Stepwise edits to a nanobody against a bacterial response regulatory domain-containing protein

The target is a response regulatory domain-containing protein from bacteria.

Target sequence: MLAAHDNARGKIGMGRKRILCVEDNDSNMRLVSRIVEGEKHEFLGATDGLTALALVRREQPDLILLDINIPGLNGLDLARRLKTDAGLASIPVIATTANVLLGDRERCLEAGCDEYLPKPLDIRELQSILRSYLGHPAKT

Starting nanobody, numbered sequentially rather than by an antibody scheme: QLQLVESGGGLVQAGGSMRLSCAASRNIEDLVMGWHRQAPGKQRELVAKILEDVTDYADSVKGRFTISRDNTKNTVYLQMNSLKVEDTAVYYCAALDVAVNAEYWGQGTQVTVSS

In silico complex, binder last:
């Protein structure tokens, strides 16, 4: 179960954030969950595009990790829809894919994704991107 | 606590049309509504689903089937055109409430497409 505490929302910008992972593979979902929780953030999961869209509208996550190869609504079409909705467009979308075909990164960026991460996910690279977009609670 | 009741199934000739209805016992505005089907000897598969004005279709039915909803009647429809024998299945209405991570299913309605 993912932790969902009211006090976490009250400290936006100082620490705990909410991250939605859109992924249909159980092992990849669990890996992302562990990384997100290890960074002291709240994890939400969705296994398809319409479920993800419902969760984004309800929960207003601070960042979305989006597998573009999810079943149902095409992941690139989901990204475009998020970025054209004025209430949702500011949410960072980090695309992931197992495909190494030429053009995948360019298609993700053209759909409005902010970053592209190939699978298998590099733990350090994912941590770096989360810190870049969400900040780190430790300050000097 | 959501009840879903399908109607509109039956026997139809190949190339024909049929409309299925799914009446919900409460407001469906915030729910992901959908239709699934199970052909004899096959696993249940997604046919179509809808959230507000966003729709999604299985590749096998794109251009032939249309999902729609009427929130004032708490009803979801599946318009099936250009029916094929391989569309023969039990069709199930389904709803997903993401707020409580709950799925709801109707009892299904038989659609039989004869050649």
């Amino acid at each position: 179960m993912l932790a969902a505490h009211d006090n976490a929302r009250g400290k936006i910008g100082m620490g705990r954030k909410r991250i939605l992972c859109v992924e249909d593979n159980d092992s990849n979902m669990r890996l992302v969950s562990r990384i997100v929780e290890g960074e002291k953030h709240e994890f939400l999961g969705a296994t398809d595009g319409l479920t993800a869209l419902a969760l984004v509208r309800r929960e207003q996550p601070d960042l979305i990790l989006l597998d573009i190869n999810i079943p149902g609504l095409n992941g690139l079409d989901l990204a475009r829809r998020l970025k054209t909705d004025a209430g949702l467009a500011s949410i960072p979308v980090i695309a992931t894919t197992a495909n190494v075909l030429l053009g995948d990164r360019e298609r993700c960026l053209e759909a409005g994704c902010d970053e592209y991460l190939p699978k298998p996910l590099d733990i350090r690279e994912l941590q770096s991107i989360l810190r870049s977009y969400l900040g780190h609670p430790a300050k000097t | 606590q959501l009840q879903l009741v399908e109607s509109g199934g039956g026997l139809v000739q190949a190339g024909g049309s049929m409309r299925l209805s799914c009446a919900a016992s409460r407001n469906i505005e915030d729910l992901v509504m959908g239709w699934h089907r199970q052909a004899p000897g096959k696993q249940r598969e997604l046919v179509a689903k809808i959230l507000e004005d966003v729709t999604d279709y299985a590749d096998s039915v794109k251009g032939r089937f249309t999902i729609s909803r009427d929130n004032t009647k708490n009803t979801v429809y599946l318009q099936m055109n250009s029916l094929k024998v391989e569309d023969t299945a039990v069709y199930y209405c389904a709803a997903l409430d993401v707020a409580v991570n709950a799925e709801y299913w109707g009892q299904g309605t038989q659609v039989t497409v004869s050649s």

All structures and binding effects are computed rather than measured, and may be mistaken.

Step 1. The predicted effect of V98Y on binding, judged against the starting design, is a large reduction. Val98, in the binder's CDR3, rests against target Ala54 and Leu55, whereas the tyrosine variant cannot be placed reliably on the target. A phenol ring is probably too large for a helical surface that accommodates valine. The starting sequence remains the working design.

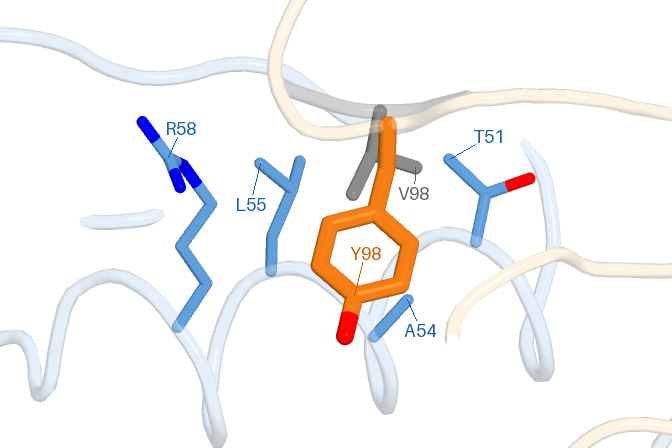
V98Y laid onto the earlier pose, with the old side chain gray, the new one orange, and target Thr51, Ala54, Leu55 and Arg58 blue. Each close-up shows one of several predicted models, with close polar atoms joined by dashes; a bond that most other predictions lack is treated as absent in the text.

Step 2. Incorporating A102R is expected to boost affinity. Neither alanine nor arginine at this CDR3 position keeps a stable contact with the target. Elsewhere, binder Glu52 gains packing against target Arg57, while binder Val54 loses it against target Leu53. These indirect changes do not clearly explain the gain. A102R is carried forward.

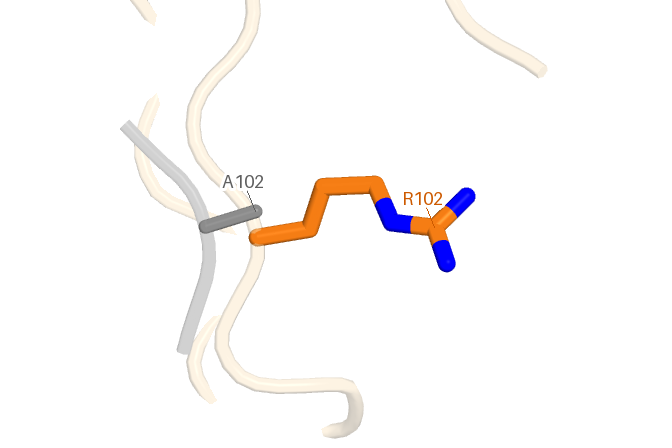
A102R, with no target residue near enough to be drawn.

Step 3. When V54M and D56Y are introduced into the working design, modelled binding is essentially unchanged. Both CDR2 positions keep their partners: methionine, like valine, lies against target Leu73 and Arg81, and tyrosine, like aspartate, against target Gly72. The added bulk seems to offer nothing, although opposing effects could cancel. Neither edit is kept.

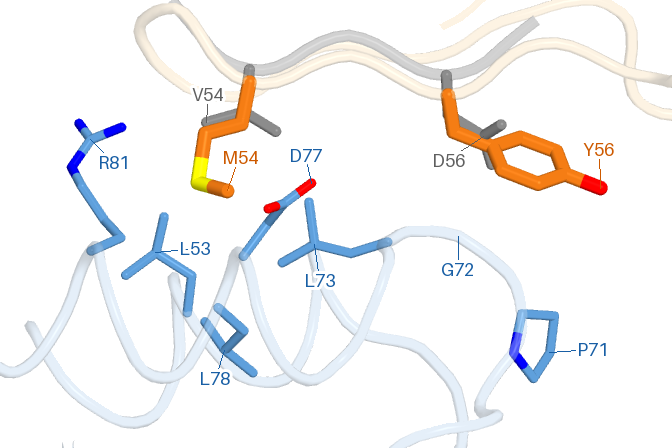
V54M and D56Y beside target Gly72, Leu73, Arg81 and their neighbours.

Step 4. For I50M, the prediction is no real difference in binding. Isoleucine and methionine at this CDR2 position both only graze target Leu50, which may explain why the exchange matters little. Binder Leu51 loses its own contact with that leucine at no evident cost. The binder keeps Ile50.

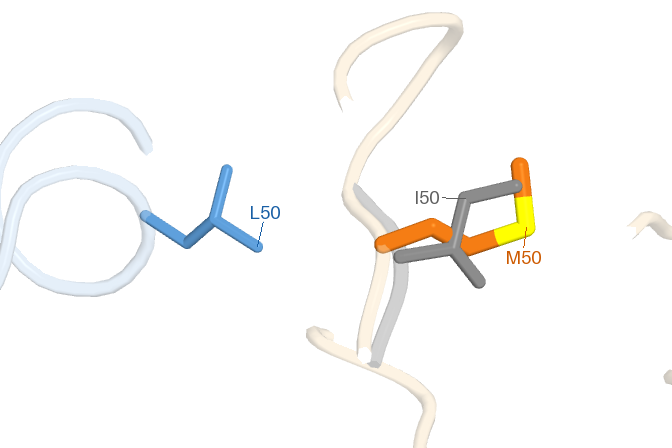
I50M near target Leu50.

Step 5. The computed effect of L51W, relative to the working design, is a reduction in binding. Leu51 in CDR2 covers target Leu50, Leu53 and Ala54, and tryptophan extends this coverage to Arg57. Binder Asp56 also gains a hydrogen bond to the backbone of target Leu73. However, binder Asp53 loses its salt bridge to target Arg81, and binder Glu52 and Val54 no longer pack against target Arg57 and Leu73, respectively. The large indole appears to fit at its neighbours' expense, and the edit is dropped.

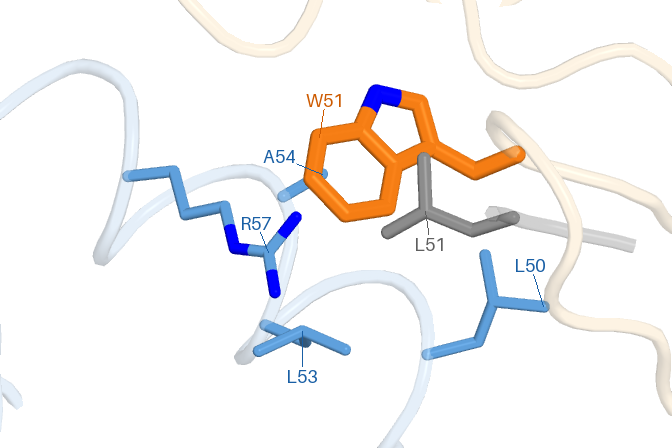
L51W with target Leu50, Leu53, Ala54 and Arg57.

Step 6. Incorporating E52N is predicted to reduce affinity. Glu52 in CDR2 lies along target Arg57 and forms salt bridges with both Arg57 and Arg81. The shorter, neutral asparagine merely brushes Arg57, so the loss of charge pairing is the likely cause. Glu52 is retained.

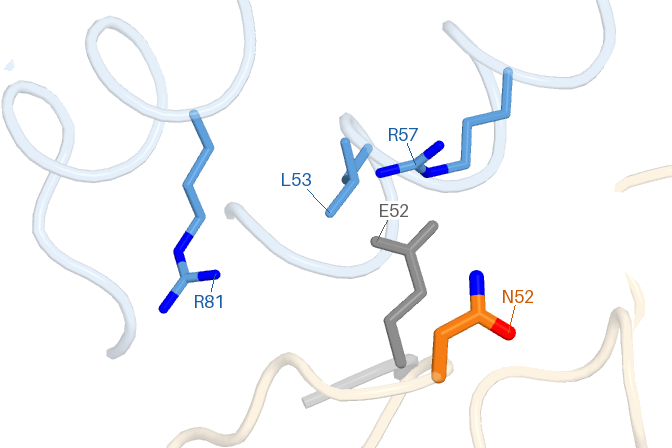
E52N with target Leu53, Arg57 and Arg81.

Step 7. When E52G and D56Y are introduced together, predicted binding is weakened. Glycine preserves none of binder Glu52's contacts with the two target arginines, while tyrosine stays against target Gly72 as aspartate does. The salt bridge from binder Asp53 to target Arg81 also disappears, as does the contact of binder Val54 with target Leu73. Step 6 makes the missing glutamate a plausible contributor, but neither edit is tested alone. Both are discarded.

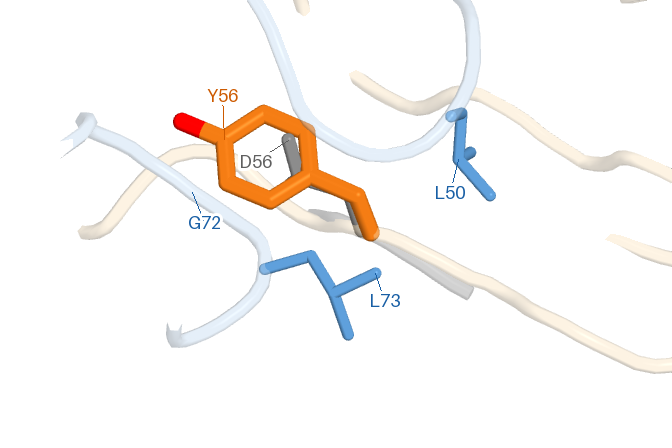
D56Y with target Leu50, Gly72 and Leu73.

Step 8. For I50W, the computed call is far worse binding. Binder Ile50 has only a marginal contact with target Leu50, yet the tryptophan variant yields no dependable bound arrangement. Since methionine is tolerated here, the indole may disturb the nanobody's own packing at the base of CDR2. The working design is unchanged.

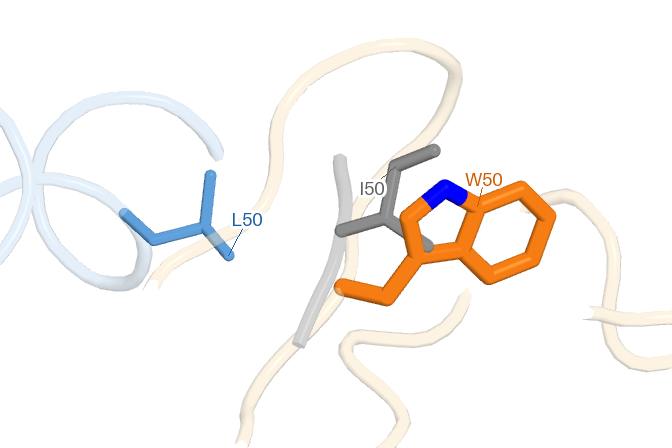
I50W near target Leu50.

Step 9. The modelled effect of V54N on binding is a large reduction. Binder Val54 sits against target Leu73 and Arg81. Asparagine keeps the arginine contact and adds a hydrogen bond to it, but leaves the leucine. Binder Leu51 and Glu52 also lose packing against target Leu50 and Arg57, respectively, while binder Asp56 gains a hydrogen bond to the target Leu73 backbone. The new polar bonds apparently cannot replace nonpolar packing, perhaps because an amide must shed water to form them. The edit is rejected.

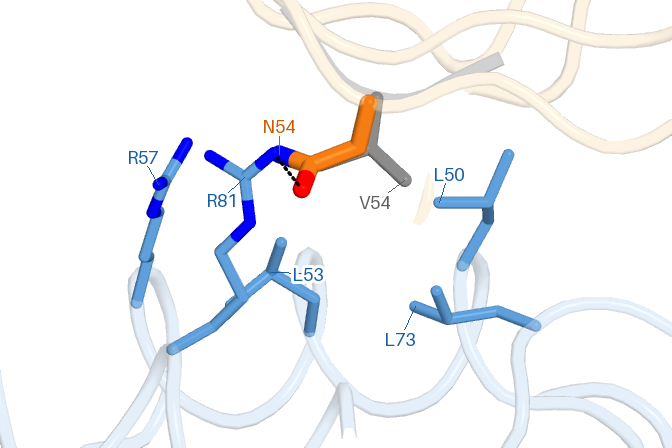
V54N among target Leu50, Leu53, Arg57, Leu73 and Arg81.

Step 10. Incorporating K49L with D56N is expected to reduce affinity sharply. In the working design, CDR2 Lys49 forms a salt bridge with target Asp48 and leans on target Leu50, while binder Asp56 meets target Gly72. With both charges removed, the binder's placement becomes uncertain. Leucine cannot maintain the salt bridge, which could account for the decline, but the share of each edit is unresolved. Neither is carried forward.

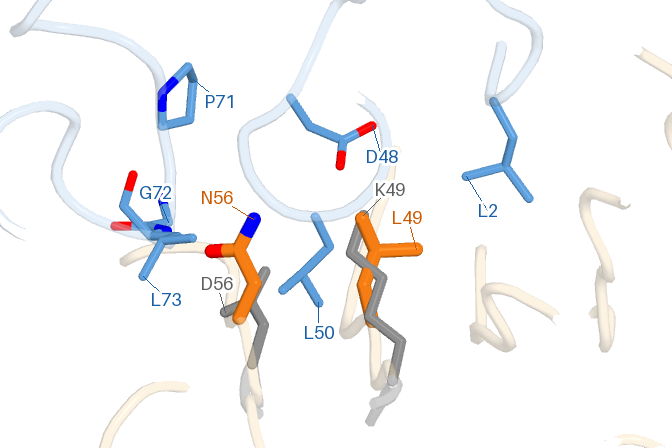
K49L and D56N with target residues including Asp48, Leu50, Gly72 and Leu73.

Step 11. When D56W is introduced into the working design, computed binding is weakened. Aspartate and tryptophan both contact Gly72 in a target loop, so the contacts leave the result unexplained. The large ring finds no additional partner, and binder Asp56 stays.

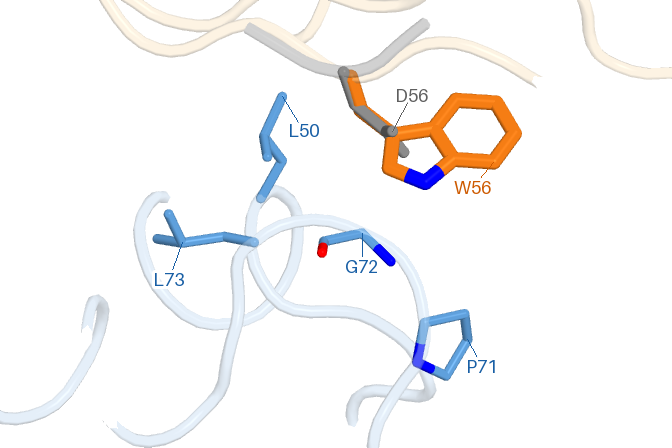
D56W beside target Leu50, Pro71, Gly72 and Leu73.

Step 12. For V54L, the prediction is better binding. Binder Val54 contacts target Leu73 and Arg81, and leucine keeps Arg81 while exchanging Leu73 for target Leu50. One extra carbon may let the side chain settle more closely against the target helix while remaining nonpolar. Length alone may not suffice, since methionine gives no gain when paired with D56Y. V54L joins A102R in the working design.

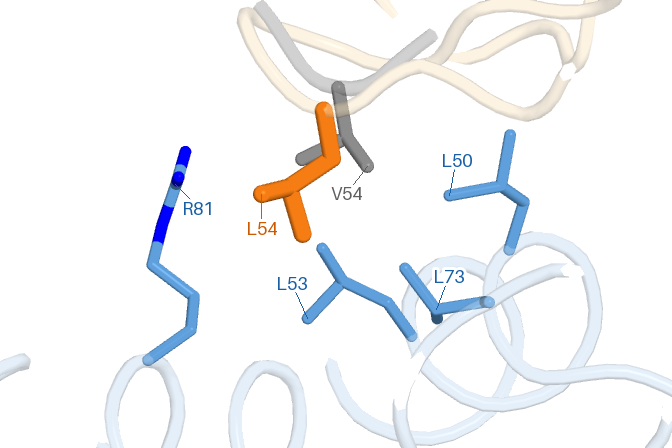
V54L with target Leu50, Leu53, Leu73 and Arg81.

Step 13. The predicted effect of L51I with V98E is a large reduction in binding. Isoleucine retains target Leu50 and Ala54 but loses Leu53. Glutamate abandons the valine's site on target Ala54 and Leu55, instead hydrogen bonding to the backbone and side chain of target Thr47 and to Thr51, against which it also packs. The binder shifts: its Asp53 pairs with target Arg57 and its Leu54 reaches target Leu53 and Ala54, but its Val32 leaves target Leu50. Binder Glu52 loses both its packing against target Arg57 and its salt bridge to Arg81. The new contacts seem a poor substitute for the old, though the loss cannot be assigned to one edit. Both are dropped.

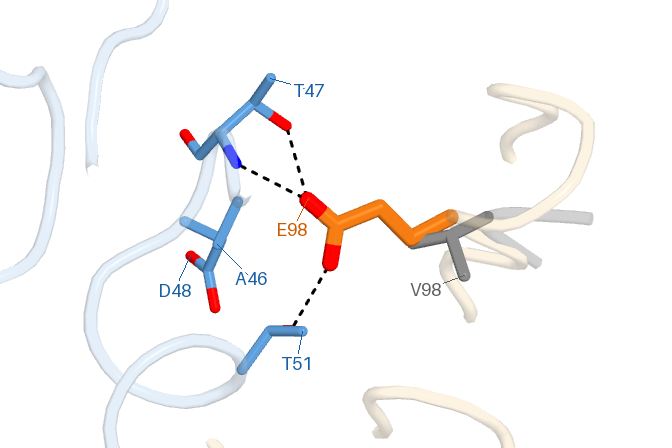
V98E, with the old binder laid onto the new pose, near target Ala46, Thr47, Asp48 and Thr51.

Step 14. Incorporating V98F is predicted to lower affinity greatly. The fit of binder Val98 against target Ala54 and Leu55 gives way to a complex that cannot be modelled with confidence. Phenylalanine lacks tyrosine's hydroxyl yet fares similarly, which points to ring bulk as the shared difficulty. Val98 is retained.

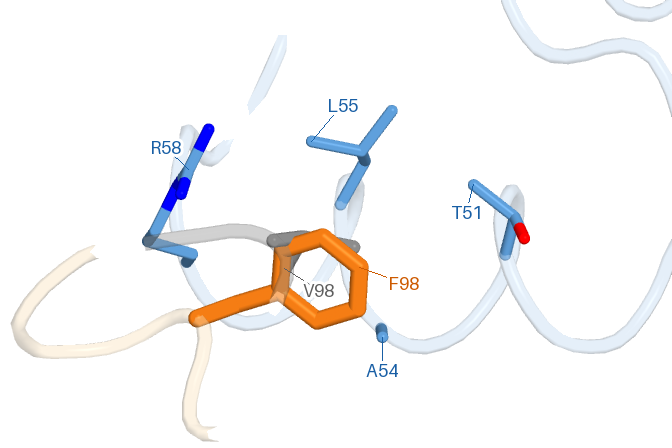
V98F with target Thr51, Ala54, Leu55 and Arg58.

Step 15. When L51F and E103T are introduced into the working design, modelled binding is improved. Phenylalanine keeps the leucine's contacts with target Leu50, Leu53 and Ala54 and adds Arg57, against which binder Glu52 stops packing. It thus matches the reach of tryptophan in step 5 with no salt bridge lost, perhaps because its ring is smaller, although the binder now also carries Leu54. In CDR3, neither Glu103 nor Thr103 holds a lasting target contact, but an indirect contribution from removing that charge remains possible. Both edits are carried forward.

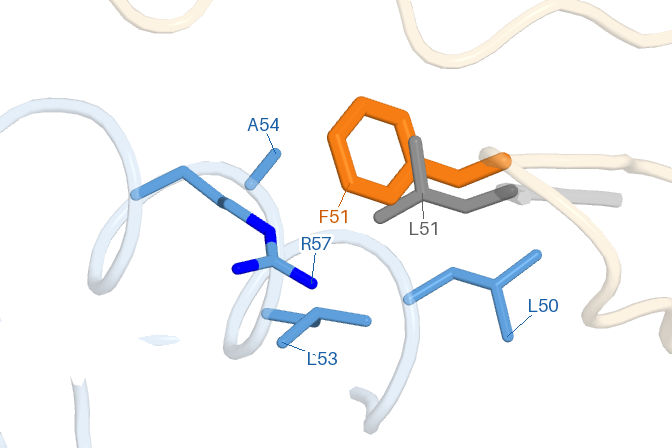
L51F with target Leu50, Leu53, Ala54 and Arg57.

Step 16. For L96H, the computed call is no appreciable difference. Leu96 in CDR3 rests on target Thr51, whereas histidine scarcely reaches it, suggesting that this packing contributes little. The binder keeps Leu96.

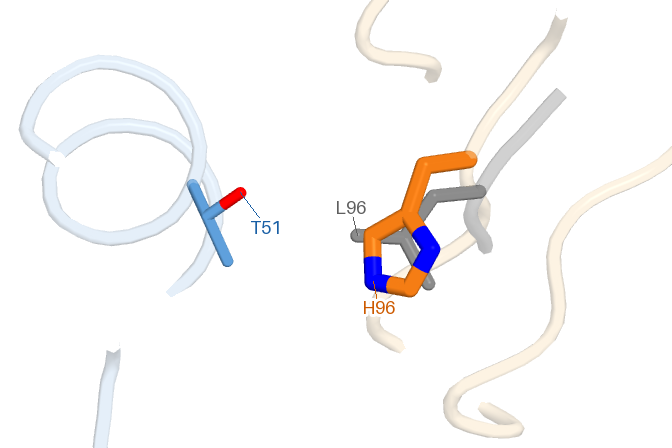
L96H beside target Thr51.

Step 17. The expected effect of I50V on binding, judged against the working design, is neutral. Valine, like isoleucine, only skims target Leu50. Binder Asp53 and Leu54 gain packing against target Arg81 and Leu53, respectively, without evident benefit. The edit is not kept.

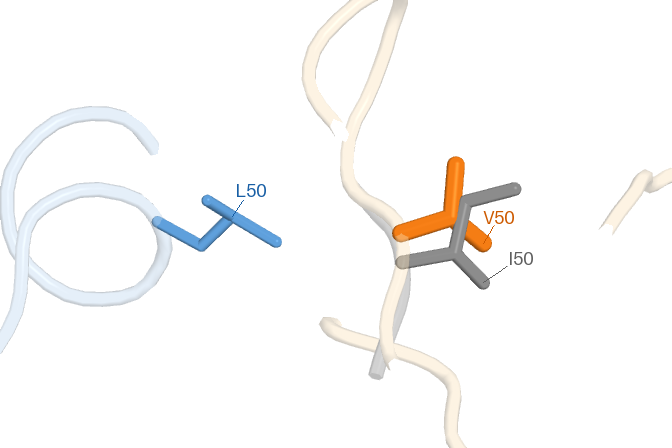
I50V near target Leu50.

The best design overall is that of step 15, which carries L51F, V54L, A102R and E103T. It is predicted to bind far better than the starting nanobody, and its interface is modelled with confidence.

Final sequence: QLQLVESGGGLVQAGGSMRLSCAASRNIEDLVMGWHRQAPGKQRELVAKIFEDLTDYADSVKGRFTISRDNTKNTVYLQMNSLKVEDTAVYYCAALDVAVNRTYWGQGTQVTVSS

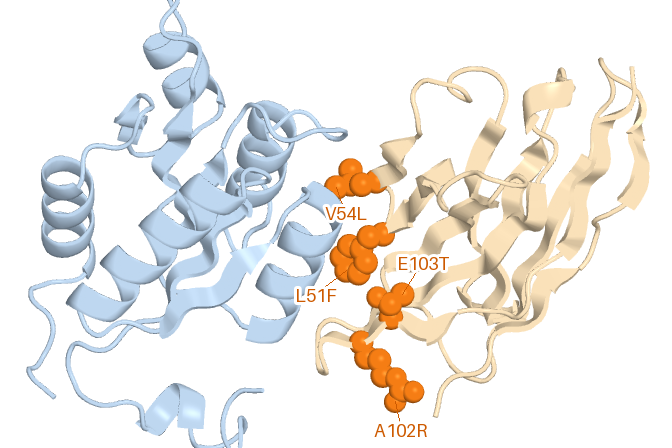
The whole final complex, with the target pale blue, the binder pale orange and the side chains that differ from the start as orange spheres.

The predictions favor a CDR2 that covers the nonpolar face of the target helix and pairs with the charges around it. Binder Phe51, adopted together with Thr103, spans target Leu50, Leu53, Ala54 and Arg57, while binder Leu54 and CDR1 Val32 converge on target Leu50. Around this patch, binder Lys49 pairs with target Asp48, binder Glu52 with target Arg57 and Arg81, and binder Asp53 with target Arg81. Binder Asp56 lies against target Gly72.

In CDR3, the predictions favor compact, nonpolar Val98 on target Ala54 and Leu55. Binder Ala99 meets target Arg58, and binder Leu96, which tolerates histidine, meets target Thr51. Binder Arg102 helps without a stable contact of its own. The binder changes to avoid are aromatic rings at 98, tryptophan at 50, 51 or 56, polar asparagine at 54 and loss of the acid at 52. Glutamate at 98 and removal of Lys49 also look unfavorable, although the evidence for each comes only from paired edits.